The target is a NADH:ubiquinone oxidoreductase intermediate-associated protein 30 domain-containing protein from Dothideomycetes incertae sedis: MVHFSTLALTTLLAATSLAAPTGTTGQPPNCQPRGPLRTITASYDRLPYNEDAPIPIGTLKGLKYDNFYLDRDDGFIKPSSGKQVAHSYDGSQRRLISVAKPGDAFDLKSLSLACVQGYPQNDCSVRIKGLAADGVTWMAKGVTFPKLNNTKPRFEMMKVEFDRNWKNLKSIEFEYAKIDGTGDYTGLEIDDLVYAKRDCN

The starting design is an 83-residue minibinder: SLEEHAERFESLLERFKAEMAALQGAIAAGDSASSRRSYRELKKLMRQLLAEFEEISKNPAAGAEFGPRLFKANFVLKRVRFP

Modelled complex:
Amino acid sequence: MVHFSTLALTTLLAATSLAAPTGTTGQPPNCQPRGPLRTITASYDRLPYNEDAPIPIGTLKGLKYDNFYLDRDDGFIKPSSGKQVAHSYDGSQRRLISVAKPGDAFDLKSLSLACVQGYPQNDCSVRIKGLAADGVTWMAKGVTFPKLNNTKPRFEMMKVEFDRNWKNLKSIEFEYAKIDGTGDYTGLEIDDLVYAKRDCN
Amino acid sequence: SLEEHAERFESLLERFKAEMAALQGAIAAGDSASSRRSYRELKKLMRQLLAEFEEISKNPAAGAEFGPRLFKANFVLKRVRFP
């Protein structure tokens, strides 16, 4: 790592040379994202499954998961890919996915989700809230996960796509997943979280 | 037969309810060995209940009768709070 370049910039490297394919500079106090934007899919399929207890997701591919556990296809909800999903059992606790490293940011592209529902089930209202890296800009998206058909015990996850406003985020939160009519908070499953991120130097 | 599947479903559901009570008791007691064993057994029982329901639900009226009980059981299991 060459540590000299930031000092030399005091001499008029304010020209566009910093926009060129400059190498990494030393960055001791703050992480500044550099390098190409990488698209990442978190499918959860390679995480070690424990039949005896839910295992917290923890940190995966640059994101920290709060109140999400690894779960496996149980025959009710078909994962959008593979056999494993991230499952948030307790709707009374905050459901947060955030950058693992301070100063990182990500652009949210899509995810698949499903509500855990009883029978007969009502539609499930899900509210997803994003917070930008500036800590003050936020956005929200509401989606409805439809009630089950009573003759199909196995159902598919719903894909949710996000527009370009969902960029430069430090976190997303599933503010609620509520069964319509009763208002009961329910379990939430997600799979195939797709996001774009620059790595820090 | 439908009657045989329904009888097995009833027996499995009784076992499920008993094991769910055991799980809740083990969680409350902080007995992690018992809670792990009960959770594993509950997942097995749920798979068996689902298999019987798939046969039962080939008859739509039977599906409407048994479906609420199946999905209520799954709803309880998939919302269990682990310490």

The site consists mostly of loops, with a few strand residues. The binder's second helix lies against the target's acidic E51 and D52 and reaches F76. Its third helix covers target F76, V116 and G118 and meets more acidic side chains, while its tail touches target P54 and D90. Every structure and binding outcome here is a computed prediction, and none comes from an assay.

The first candidate is R40Y, which replaces a second-helix arginine that forms a salt bridge with target D52. Compared with the running best, so far the starting design, it produces far looser predicted binding. The binder cannot be placed with confidence, so there are no new contacts to read. Tyrosine lacks the charge to pair with D52, which is a likely cause.

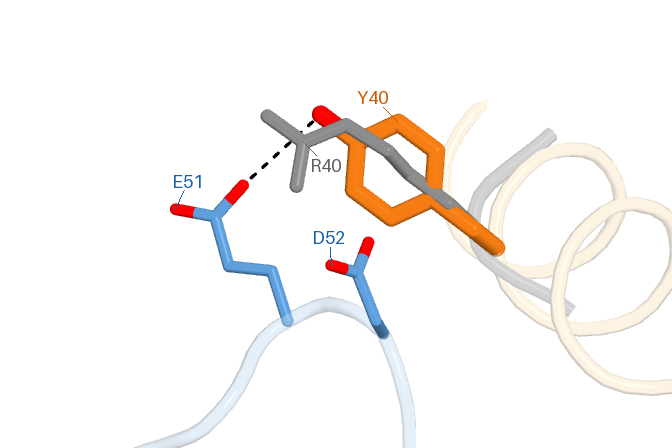
R40Y near target E51 and D52, with the old side chain gray, the new one orange and target residues blue. These views use one predicted model apiece and draw its polar contacts as dashes; the text counts only contacts that most of the models share.

R81D changes a tail residue that rests against target D90 and pairs with its charge. Should it be adopted, the target is expected to be held more weakly. The new aspartate finds no lasting contact, probably because two neighboring carboxylates repel each other. The arginine stays.

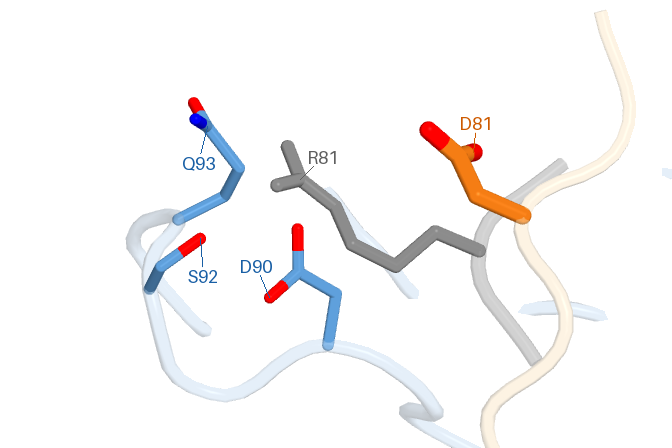
R81D with target D90, S92 and Q93.

K43H alters a second-helix lysine that hydrogen-bonds to target Y49 and the backbone of E51, and also lies along E51 in a salt bridge. In silico, this should lower affinity sharply. Histidine keeps none of these contacts. Being shorter and mostly uncharged, it seems unable to replace lysine's flexible, positive tip.

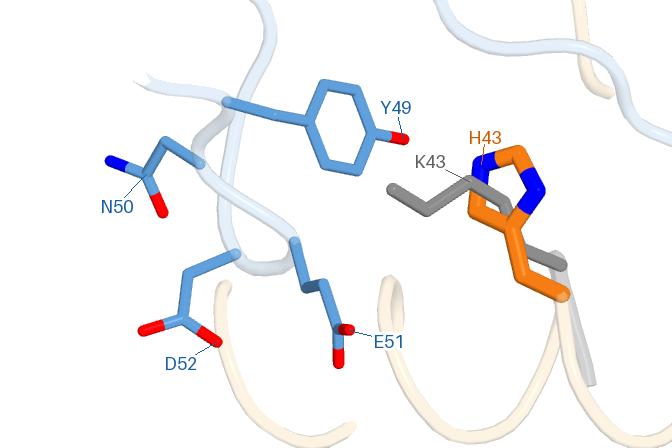
K43H with target Y49, N50, E51 and D52.

One turn earlier, Y39L replaces a ring that lies across target D52, A53 and P54 and hydrogen-bonds to Y89. Under this change, predicted binding is much worse. Leucine touches only D52, and binder K43 loses its salt bridge. A smaller aliphatic group apparently cannot span this stretch of loop, so tyrosine remains.

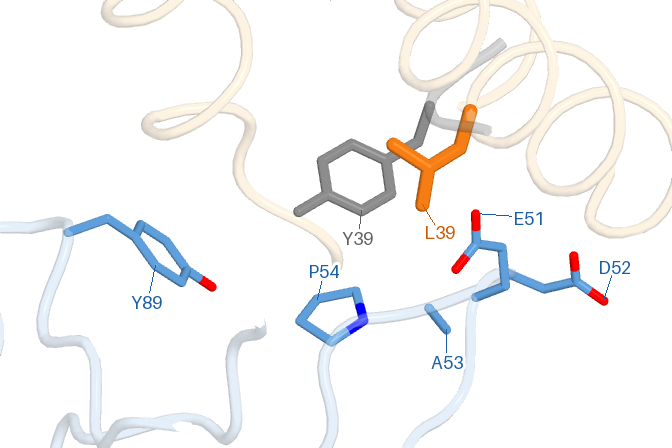
Y39L with target E51, D52, A53, P54 and Y89.

The next candidate combines M46I and L50Q on the second helix. Both original residues touch target F76, and the leucine also meets G75 and P153. Looking at the pair, the computed verdict is neutral. Both replacements still touch F76, and glutamine hydrogen-bonds to the backbone of target D74, but several contacts with P153 disappear. Gains and losses may cancel, though the separate effects are unknown. Neither change is kept.

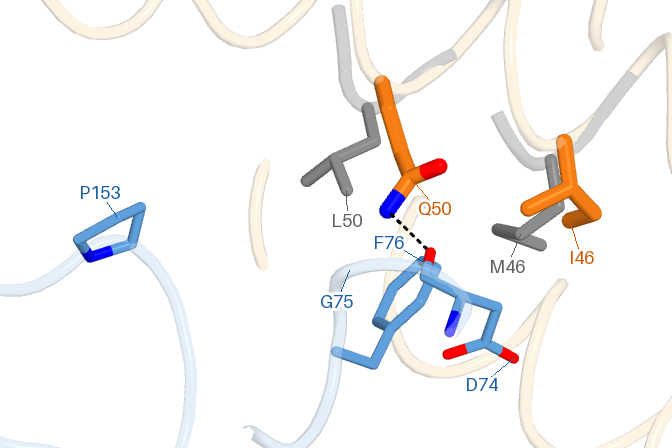
M46I and L50Q with target D74, G75, F76 and P153.

K43Y returns to the lysine that engages target Y49 and E51. Against the running best, it produces far looser modelled binding. No reliable placement emerges. Tyrosine has more reach than histidine but also lacks a positive charge, which suggests that charge is what both replacements are missing.

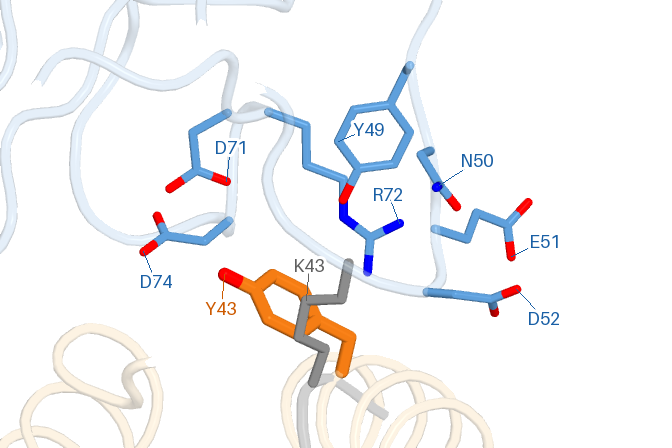
K43Y with target Y49 through D52, D71, R72 and D74.

On the third helix, F71I replaces a ring that contacts target F76, G118, L148 and P153. If it is adopted, the target is predicted to be held more tightly. Isoleucine keeps only G118, while binder K72 now touches target Y119 and binder K43 loses its salt bridge. These contacts do not explain the gain, although a smaller side chain might let the helix settle more comfortably. This candidate becomes the running best.

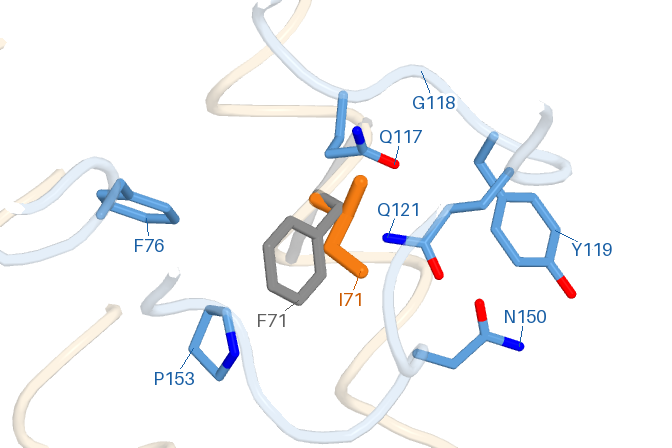
F71I with target F76, Q117, G118, Y119, Q121, N150 and P153.

G63E and A64K together change two third-helix residues that have no consistent contact with the target. In silico, the pair should raise affinity. The glutamate hydrogen-bonds to target T151 and forms a salt bridge with K152, whereas the lysine only grazes T151. Binder P68 and I71 also reach T151. The interface seems to extend onto this loop, and replacing glycine may steady the helix, but neither change can be credited alone. Both are carried forward.

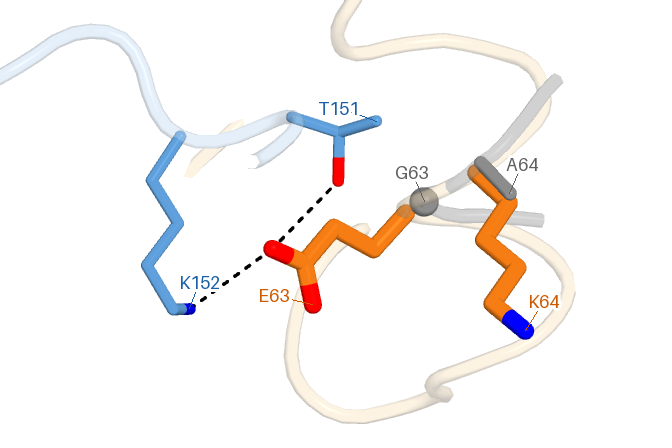
G63E and A64K with target T151 and K152.

F75I changes a third-helix ring lying on target V116, Q117 and G118. Under F75I, predicted binding is much worse. Isoleucine touches the same residues, so the contacts alone say little. A broad, flat ring probably covers this surface more fully than a branched chain does, and phenylalanine stays.

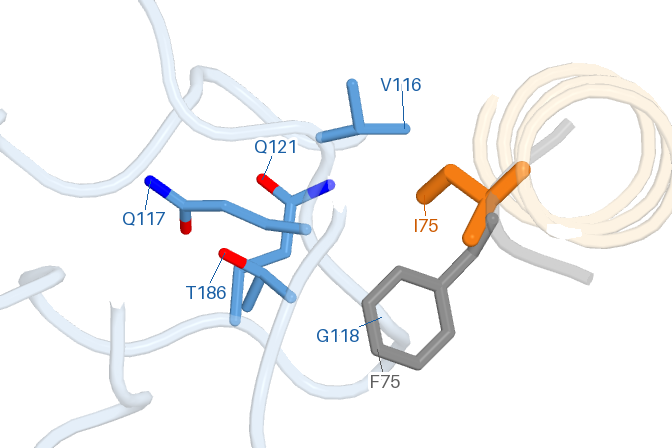
F75I with target V116, Q117, G118, Q121 and T186.

Another candidate pairs R40Y with K64D, replacing the arginine bridged to target D52 and the lysine that brushes T151. For this pair, the computed verdict is strongly unfavorable. The position of the binder again becomes uncertain. R40Y had that effect alone on the starting design, so it may be sufficient here, and little can be learned about K64D.

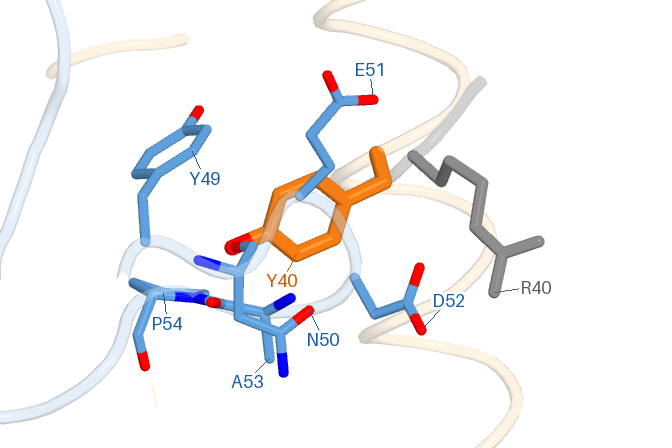
R40Y, laid onto the earlier design's pose, with target Y49 through P54.

K78N alters a third-helix lysine that forms salt bridges with target D71 and D74, rests on H87 and V116, and makes a backbone hydrogen bond with H87. Compared with the running best, it produces far looser predicted binding. Asparagine still touches H87 and V116 but loses the salt bridges and the hydrogen bond. This acidic cluster seems to need a long, positive partner.

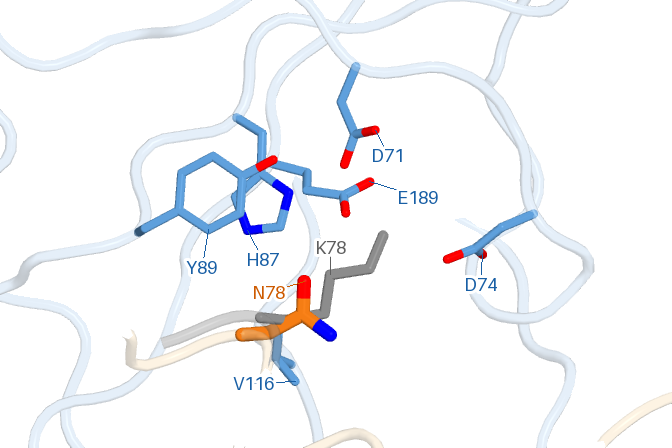
K78N with target D71, D74, H87, Y89, V116 and E189.

In the tail, F82W enlarges a ring that sits against target P54 and Y89. Should it be adopted, the target is expected to be held more tightly. Tryptophan keeps both partners, and its larger face plausibly covers them better. Elsewhere, binder K43 regains its salt bridge, while binder E63 loses its own and Y39 loses its hydrogen bond to target Y89. The change joins the running best.

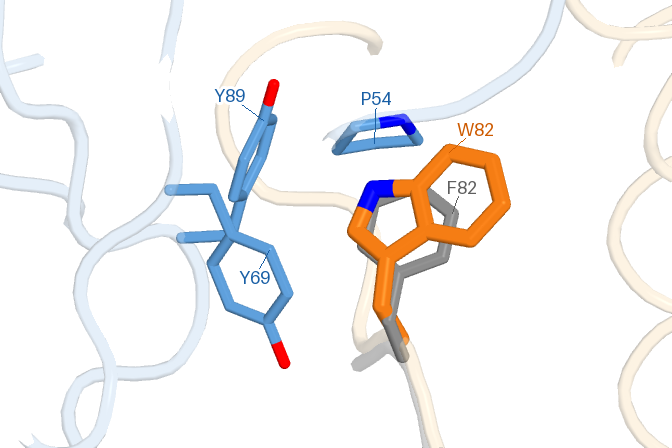
F82W with target P54, Y69 and Y89.

L77V shortens a third-helix residue that only skims target Y89. In silico, it should leave affinity about the same. Valine is just as peripheral, which probably explains the indifference. Leucine is retained.

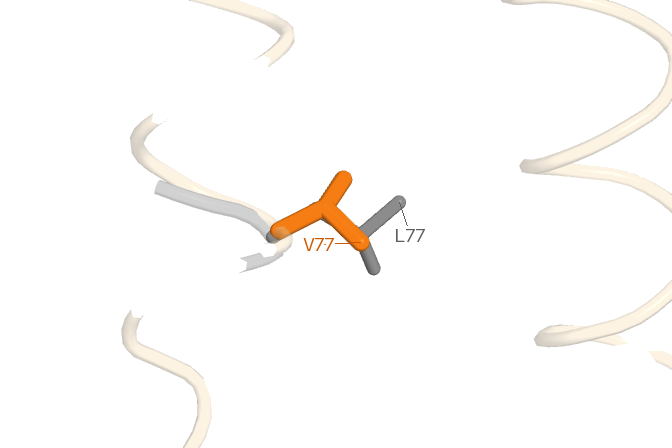
L77V, with no target residue close enough to be drawn.

E63D shortens the glutamate that now hydrogen-bonds to target T151 and lies against T151 and K152. Under this change, modelled binding is essentially unaffected. Aspartate gives up those contacts but forms a salt bridge with K152, so either acid appears to suit this loop. The running best keeps glutamate.

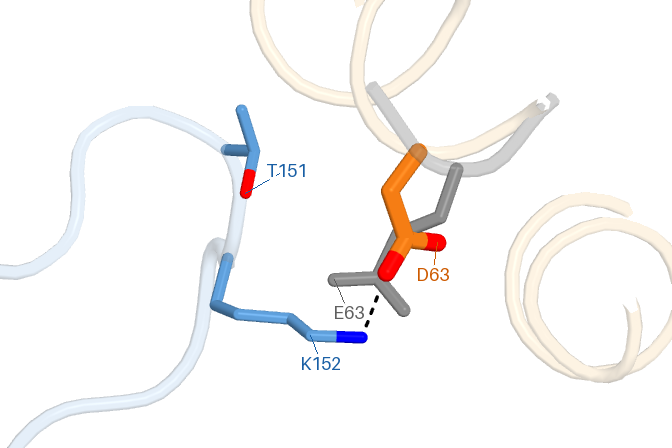
E63D with target T151 and K152.

L50R and F75L come together. Binder L50 touches target F76, and binder F75 now spreads over target I77, V116, Q117, L148 and F155. Looking at this candidate, the predicted verdict is unfavorable. Arginine hydrogen-bonds to the backbone of target D74 and G75 and lies against G75 and F76, but the new leucine keeps only V116. Losing the ring would fit the F75I result, although the two changes are not separated here. Neither is kept.

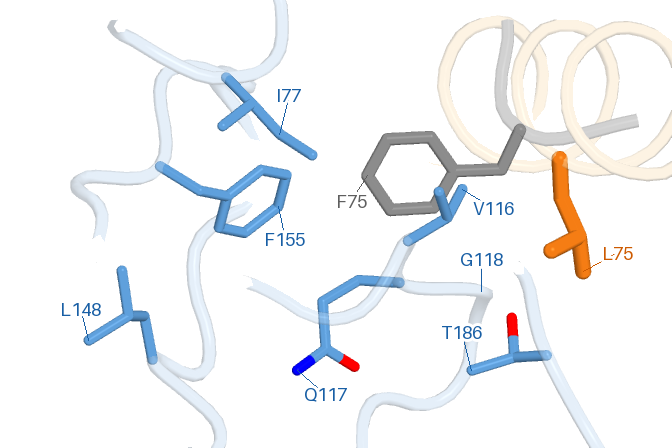
F75L with target I77, V116, Q117, G118, L148, F155 and T186.

The best design overall carries G63E, A64K, F71I and F82W. Its interface is modelled with confidence, and it is predicted to bind far better than the start: SLEEHAERFESLLERFKAEMAALQGAIAAGDSASSRRSYRELKKLMRQLLAEFEEISKNPAAEKEFGPRLIKANFVLKRVRWP

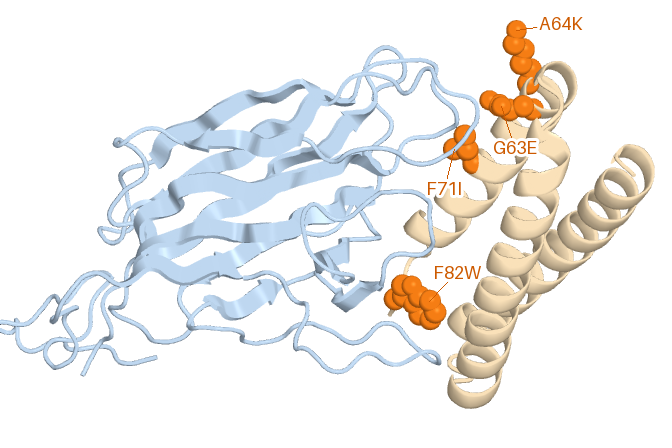
The final complex, with the target pale blue, the binder pale orange and side chains that differ from the start as orange spheres.

The predictions favor a binder that meets this target's acids with long, positive side chains: R40 for target D52, K43 for E51, K78 for D74 and its neighbors, and R81 for D90. They also favor aromatic rings at binder Y39 and W82, flanking target P54, and at binder F75, over the patch around target V116. Bulk is not preferred everywhere, since isoleucine does better than phenylalanine at binder position 71. Either acid serves at binder position 63 beside target T151 and K152, an extension gained together with K64. Binder positions 46 and 50, changed as a pair, and position 77 show some tolerance. The changes to avoid, by these predictions, are neutralizing or reversing those four positive charges and trading the rings at binder positions 39 and 75 for smaller aliphatic side chains.